Interviewer: The target is a glutaredoxin domain-containing protein from Stomatobaculum, and the binder is an antibody Fv.

Target sequence: MAKEILLFTRDDCGYCAKAHKGIRELMEENPVYKTLHIREVEETREPEFIEKFDYYAVPTLYLGGVKKFEAHIGMGYDEIKTAVKRVFDEALD

Starting heavy chain (HC) and light chain (LC): VH: QVQLVQSGAEVKKPGASVKVSCKASGYTSIRLVIHWVRQAPGQGLEWMGYILIENGVTKYNEKFKGKATMTSDTSASTAYMELSSLRSDDTAVYYCARQDASSDKGMDYWGQGTTVTVSS VL: DIVMTQSPSTLSASVGDRVTITCKASQSISDDLAWYQQKPGKAPKLLISDASSLESGVPSRFSGSGSGTEFTLTISSLQPDDFATYFCQQGYSLPFTFGQGTKLEIK

The predicted pose of the binder on its target:
């Protein structure tokens, strides 16, 4: 029943590392998040797939084809984790 | 090869405005972020804000809201910063510096700087 | 705002010396710390990102270390070309902030 979450990332992206850490912590804190369908797309390996999406920075989260979060330079870990949690909570509704 | 070329020095009177440009070349990604950093004479570096050239999205240091306005021209790969209501303490060198929008690394390429002098 | 405090403000040293510059953050910034070198009349040059990652083309005598709130830049054997002012900068949260600078003067 939960909608698919698309997580766009790039290798060697520090903000993406913060998002991955946030996801791991969220799933440890609330195991219901482990039921979510998260598809991670590394943007340099799937250029034709990512051209269907309108984003400029990674990590970026889509839910049901709608962009819910896009990182920006200067985001801290807490800010990123909070944004991921918001998307996770919406996906469970 | 990334290069950032800034517009030339400006001398202004108090109350005037000035617009500094920063043209990027050698860049192959639309994810170019241009930071603006100022350095008053004999002083350290102060971050003013950034603009994402592709879509014009900005983040400002609150200290410079109302003083600085950043815009971009995507087709020219150029960022602009306009300073309004100039005062003598706006006298400084203004640098542009780039960062990849998906990078948390530092500002790796810098323009040569634009000296703005505000005097009566 | 995160305050970055460098020490010393001025450092005099001889060619061949090992020099260390420190940077303290007013709160944890993880490893999101960059070091810049600036020579008179020139733009800053990025030396180190992520506290310890040396940028391409920067001599190996430069190194960085630290995490959290305390960071160091070390020049293992000072060369004449290293006469400059050095700045740290946190990239952890907006607004980005710089240390006040350390002027390295050669005796």
């Amino acid at each position: 029943m939960a909608k698919e979450i698309l997580l766009f990332t790039r290798d060697d992206c520090g903000y993406c590392a913060k998002a991955h850490k946030g996801i791991r912590e969220l799933m440890e804190e609330n195991p219901v998040y482990k039921t979510l369908h998260i598809r991670e797309v590394e943007e340099t390996r799937e250029p034709e797939f990512i051209e269907k999406f309108d984003y400029y920075a990674v990590p970026t989260l889509y839910l049901g084809g709608v962009k819910k979060f896009e990182a920006h330079i200067g985001m801290g870990y807490d800010e990123i984790k909070t944004a991921v949690k918001r998307v996770f909570d919406e996906a469970l509704d | 090869q990334v290069q950032l070329v800034q517009s030339g020095a400006e001398v202004k009177k108090p109350g005037a405005s000035v617009k500094v440009s920063c043209k990027a070349s050698g860049y192959t990604s639309i994810r170019l972020v241009i930071h603006w950093v100022r350095q008053a004479p004999g002083q350290g570096l102060e971050w003013m804000g950034y603009i994402l050239i592709e879509n014009g999205v900005t983040k400002y240091n609150e200290k410079f809201k109302g003083k600085a306005t950043m815009t971009s021209d995507t087709s020219a790969s150029t960022a602009y910063m306009e300073l309004s209501s100039l005062r003598s303490d706006d006298t400084a060198v203004y640098y542009c510096a780039r960062q990849d929008a998906s990078s948390d690394k530092g500002m790796d390429y810098w323009g040569q700087g634009t000296t703005v002098t505000v005097s009566s | 705002d995160i305050v970055m405090t460098q020490s010393p403000s001025t450092l005099s040293a001889s060619v061949g010396d090992r020099v260390t510059i420190t940077c303290k953050a007013s709160q944890s910034i993880s490893d999101d710390l960059a070091w810049y070198q600036q020579k008179p009349g020139k733009a800053p040059k990025l030396l180190i990102s992520d506290a310890s990652s040396l940028e391409s083309g920067v001599p190996s005598r430069f190194s960085g270390s630290g995490s959290g709130t305390e960071f160091t830049l070390t020049i293992s054997s000072l060369q004449p070309d290293d006469f400059a002012t050095y700045f740290c900068q946190q990239g952890y949260s907006l607004p980005f902030t710089f240390g006040q600078g350390t002027k390295l003067e050669i005796k």

What does the site look like?

Designer: It spans target loops carrying Arg10, Tyr56, Val58 and His72 to Gly76, along with helix residues such as Tyr15, Lys18, Glu43 and Asp78. All structures, and all judgments that an edit strengthens, weakens or preserves binding, are computed rather than measured. Antibody residues are marked HC or LC and numbered sequentially along each chain.

Interviewer: What does LC F96D do in CDR-L3?

Designer: Predicted affinity decreases. LC Phe96 rests against target Ile73 and Gly74, and with aspartate the complex cannot be modelled reliably. Burying a charge beside Ile73 is probably costly.

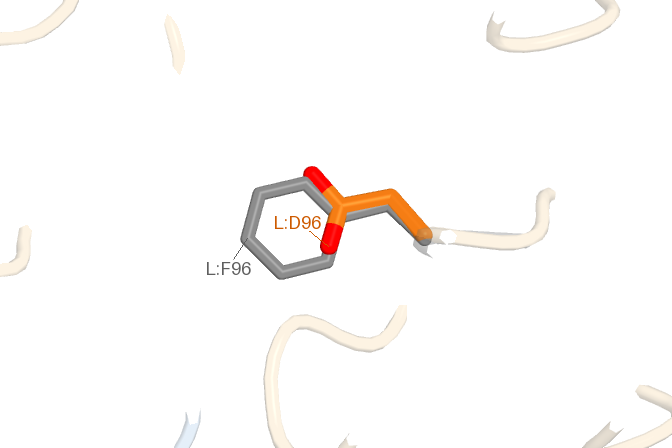
LC F96D with the old binder overlaid on the new pose, the old side chain gray and the new orange; target residues, blue elsewhere, are too distant to draw. Only one of the repeated predictions is pictured each time, with dashes for its possible hydrogen bonds; the discussion ignores those that don't recur across predictions.

Interviewer: And HC S102I with HC S103W, in CDR-H3?

Designer: The pair lowers predicted affinity. HC Ser102 hydrogen-bonds to the backbone of target Val58, while HC Ser103 grazes target Arg10, Tyr15 and Ile73. The candidate has no dependable pose. Crowding is plausible, but neither edit can be blamed separately.

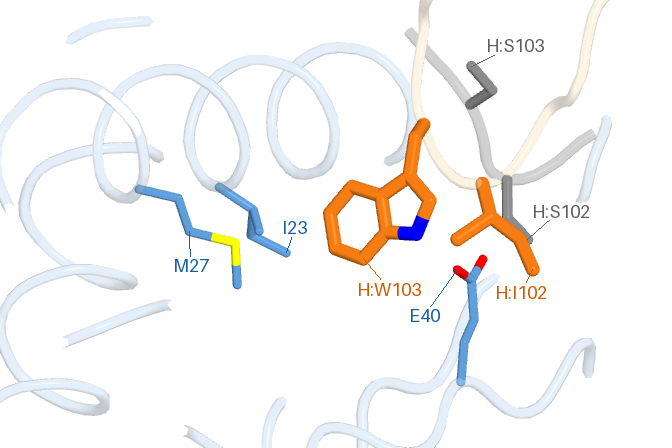
HC S102I and HC S103W, with the old binder overlaid on the new pose, and target Ile23, Met27 and Glu40.

Interviewer: What about HC R31H in CDR-H1 with HC K59N in CDR-H2?

Designer: Predicted affinity holds steady, so neither is kept. HC His31 replaces arginine's salt bridge to target Glu43 with a hydrogen bond and packing, and retains the contacts with target Tyr56. HC Asn59 loses lysine's contact with target His72. The histidine may compensate, or the lost contacts may matter little.

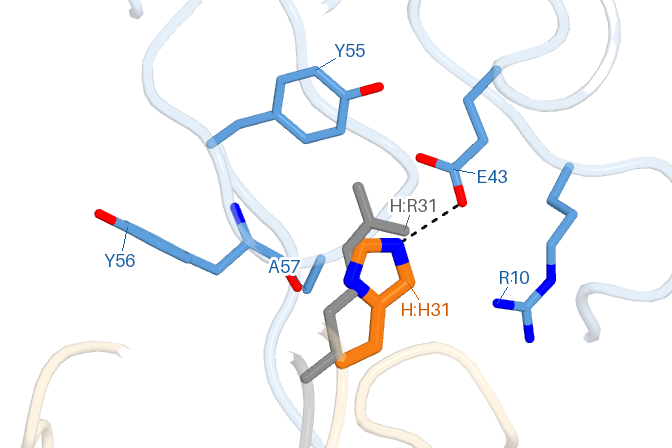
HC R31H among target Arg10, Glu43, Tyr55, Tyr56 and Ala57.

Interviewer: How does HC S102K fare?

Designer: It decreases predicted affinity. Serine's hydrogen bond to target Val58 gives way to an uncertain pose. Target Arg10 is nearby, so repulsion between positive charges is a reasonable inference.

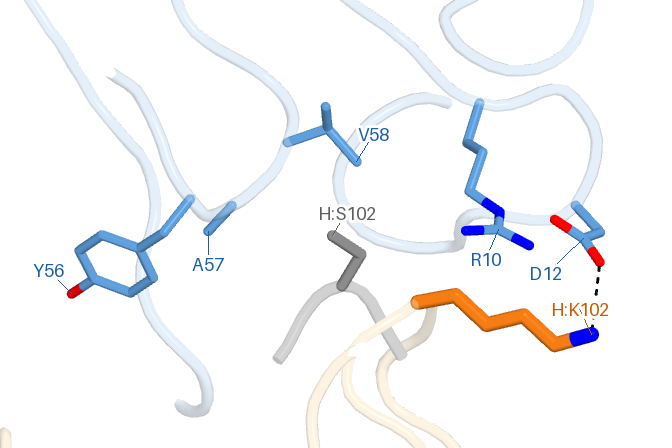
HC S102K with target Arg10, Asp12, Tyr56, Ala57 and Val58.

Interviewer: Suppose CDR-L3 takes LC S93D and LC F96I.

Designer: There is no real change in predicted affinity, and the working design stays. LC Ser93 skims target Gly74, whereas aspartate sits near the like-charged target Glu79. LC Ile96 only brushes target Ile73, giving up the ring's fuller packing. That suggests the position can do without an aromatic side chain.

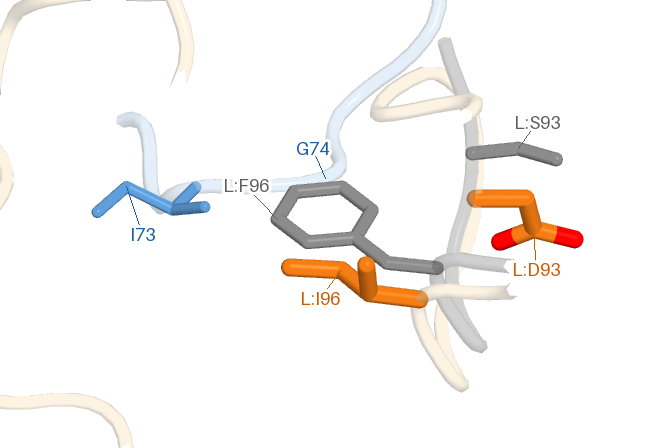
LC S93D and LC F96I beside target Ile73 and Gly74.

Interviewer: What happens with HC N55M and HC S102M?

Designer: Predicted affinity is about the same, and both are set aside. In CDR-H2, HC Met55 lies against target Tyr56 as asparagine does, though HC Glu54 loses its contact with that ring. HC Met102 exchanges serine's hydrogen bond for packing against target Arg10 and Val58, perhaps an even trade for a flexible, uncharged side chain.

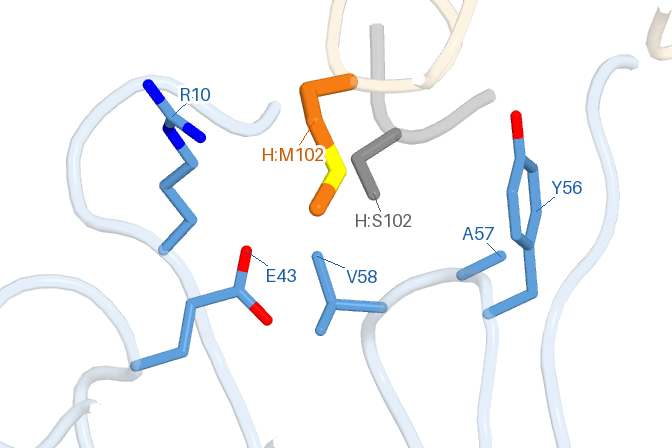
HC S102M with target Arg10, Glu43, Tyr56, Ala57 and Val58.

Interviewer: And HC I30L in CDR-H1?

Designer: It leaves predicted affinity level, so isoleucine stays. HC Ile30 touches target Tyr56 only lightly here, and leucine makes no consistent contact. There seems to be little to lose.

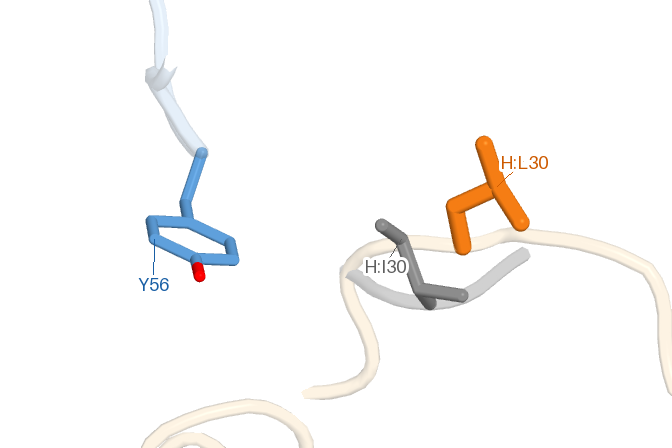
HC I30L with target Tyr56.

Interviewer: What does HC K59Y bring?

Designer: No appreciable shift in predicted affinity, so lysine remains. Either side chain leans on target His72, a contact that apparently needs no positive charge and gains nothing from a ring.

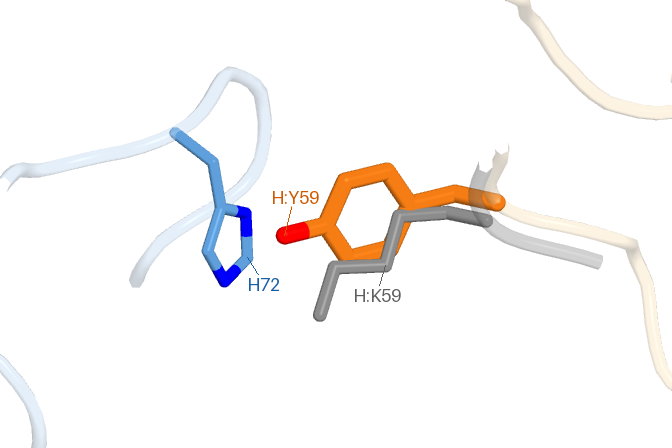
HC K59Y beside target His72.

Interviewer: How about HC D104Y in CDR-H3?

Designer: Predicted affinity falls. HC Asp104 fits against target Gly14 and Tyr15, while the tyrosine candidate cannot be placed with confidence. Glycine lets a partner approach a helix closely, and that may leave too little room for a large ring.

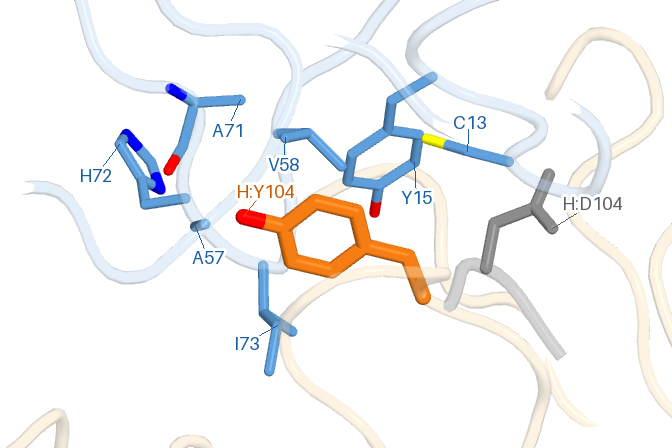
HC D104Y with target residues including Cys13, Tyr15, Val58 and Ile73.

Interviewer: And HC Q99Y with HC D104L, in the same loop?

Designer: Predicted affinity decreases sharply. HC Gln99 contacts target Ile73 and HC Asp104 meets target Gly14 and Tyr15, so the pair alters two parts of the interface, and no trustworthy pose results. Added bulk may be responsible, though each edit's share is unknown. The working design is still the starting one.

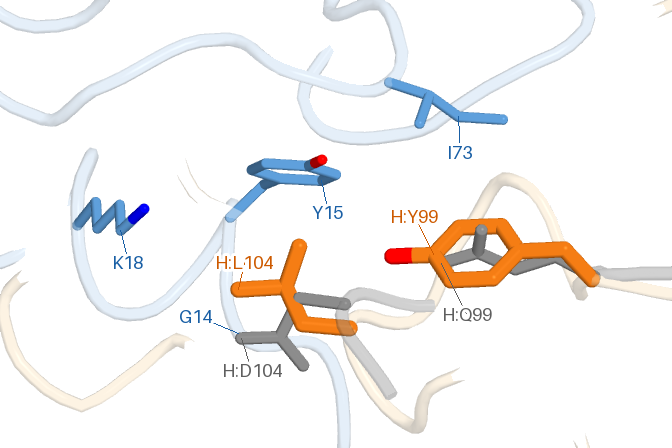
HC Q99Y and HC D104L with target Gly14, Tyr15, Lys18 and Ile73.

Interviewer: What comes of HC E54G with HC D104T?

Designer: Predicted affinity increases, and this candidate becomes the working design. HC Gly54 keeps only a trace of glutamate's contact with target Tyr56, while HC Thr104 sits against target Gly14 and Tyr15 as aspartate does. The contacts do not explain the gain. Shedding negative charges may make these positions cheaper to bury, but neither edit can take the credit alone.

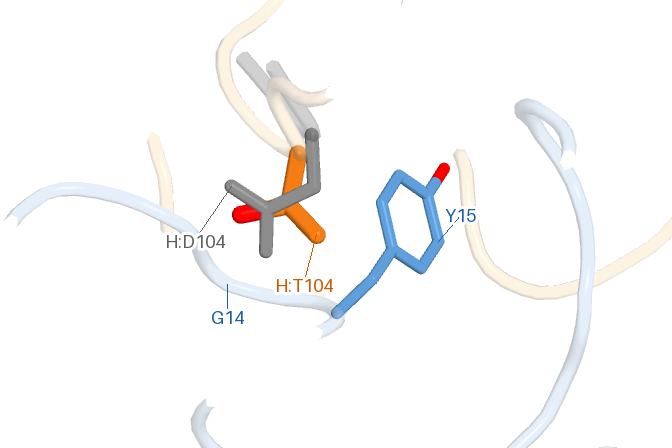
HC D104T against target Gly14 and Tyr15.

Interviewer: On that background, what does LC S30D do in CDR-L1?

Designer: It raises predicted affinity and is carried forward. LC Ser30 has no stable partner, and aspartate just reaches target Tyr77. So faint a contact hardly accounts for the result. Longer-range attraction to target Lys18, already paired with LC Asp32, is one possibility.

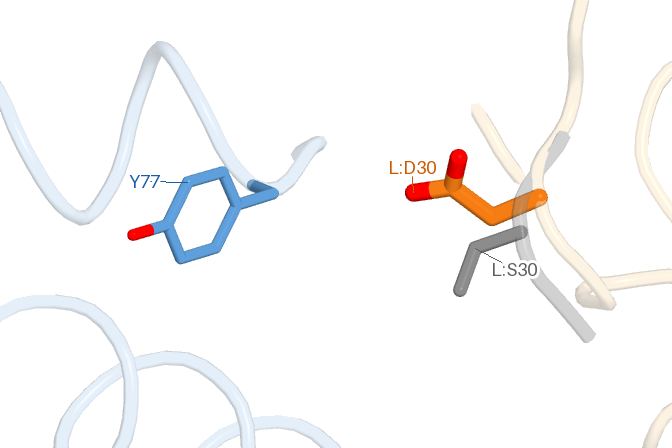
LC S30D near target Tyr77.

Interviewer: What about LC S93R with LC F96L?

Designer: Predicted affinity increases greatly, and both join the working design. Where serine only skims target Gly74, LC Arg93 makes a backbone-to-backbone hydrogen bond with it and a salt bridge to target Asp78. LC Leu96 touches target Ile73 and Gly74 more lightly than phenylalanine. Nearby, LC Tyr92 gains packing and a hydrogen bond with target Asp78, and LC Leu94 gains contact with target His72.

A positive charge suits this acidic patch, and the smaller leucine may let the loop settle differently, but the gain belongs to the pair.

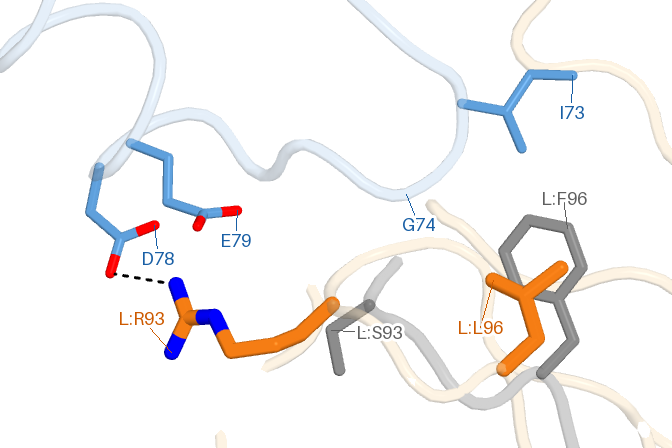
LC S93R and LC F96L with target Ile73, Gly74, Asp78 and Glu79.

Interviewer: And HC G54T with LC Y92F?

Designer: Predicted affinity is essentially unchanged, so neither is adopted. HC Thr54 restores packing against target Tyr56. LC Phe92 loses tyrosine's hydrogen bond to target Asp78 but keeps the backbone hydrogen bond to target Gly76 and the packing against both. LC Arg93 also picks up contact with target Glu79. The tyrosine hydroxyl looks dispensable in this combination.

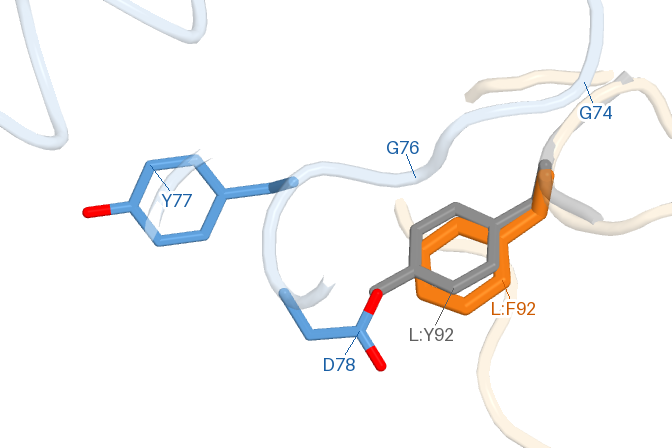
LC Y92F with target Gly74, Gly76, Tyr77 and Asp78.

Interviewer: How does HC S102W fare?

Designer: Predicted affinity stays about level, and serine is retained. Tryptophan gives up the hydrogen bond to target Val58 and lies across target Arg10, Cys13 and Val58. HC Arg31 gains a hydrogen bond to the backbone of target Tyr56, and HC Ala101 meets target Ala57, but the salt bridge from HC Asp100 to target Arg10 disappears. Gains and losses may cancel. Size alone therefore seems a poor explanation for the lysine result here.

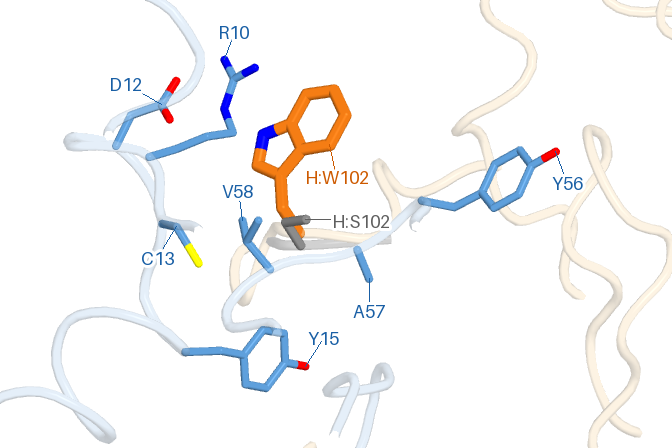
HC S102W with target residues including Arg10, Cys13, Tyr56, Ala57 and Val58.

Interviewer: Which design comes out best overall?

Designer: The one carrying HC E54G, HC D104T, LC S30D, LC S93R and LC F96L. Its predicted affinity is far above the start's, and its interface is modelled with confidence.

Its sequence: VH: QVQLVQSGAEVKKPGASVKVSCKASGYTSIRLVIHWVRQAPGQGLEWMGYILIGNGVTKYNEKFKGKATMTSDTSASTAYMELSSLRSDDTAVYYCARQDASSTKGMDYWGQGTTVTVSS VL: DIVMTQSPSTLSASVGDRVTITCKASQSIDDDLAWYQQKPGKAPKLLISDASSLESGVPSRFSGSGSGTEFTLTISSLQPDDFATYFCQQGYRLPLTFGQGTKLEIK

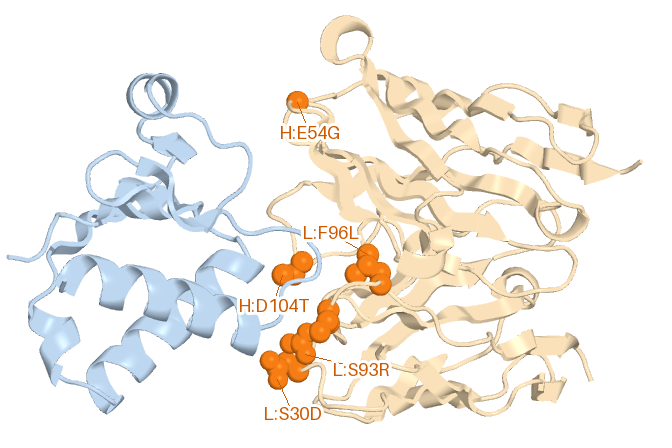
The final complex, with the target pale blue, the binder pale orange and the side chains that differ from the start as orange spheres.

Interviewer: So what does this target want from a binder?

Designer: The predictions favor largely uncharged packing around target Ile73, supplied by HC Val33, His35, Tyr50 and Gln99, and cover for target Tyr56 from HC Ile30, Arg31, Leu52 and Asn55. Complementary charges accompany these patches: HC Arg31 pairs with target Glu43, HC Asp100 with target Arg10, LC Asp32 with target Lys18, and LC Arg93 with target Asp78.

In CDR-L3, they favor LC Arg93 together with hydrophobic LC Leu96, with the loop's backbone bonded to target Gly74 and Gly76. They also favor acidic LC Asp30, and compact, neutral HC Thr104 together with HC Gly54. HC position 102 accepts either a hydrogen-bonding serine or uncharged packing from methionine or tryptophan.

They argue against aspartate at LC 96, lysine at HC 102 and tyrosine at HC 104, and against the bulky CDR-H3 pairs HC S102I with S103W and HC Q99Y with D104L.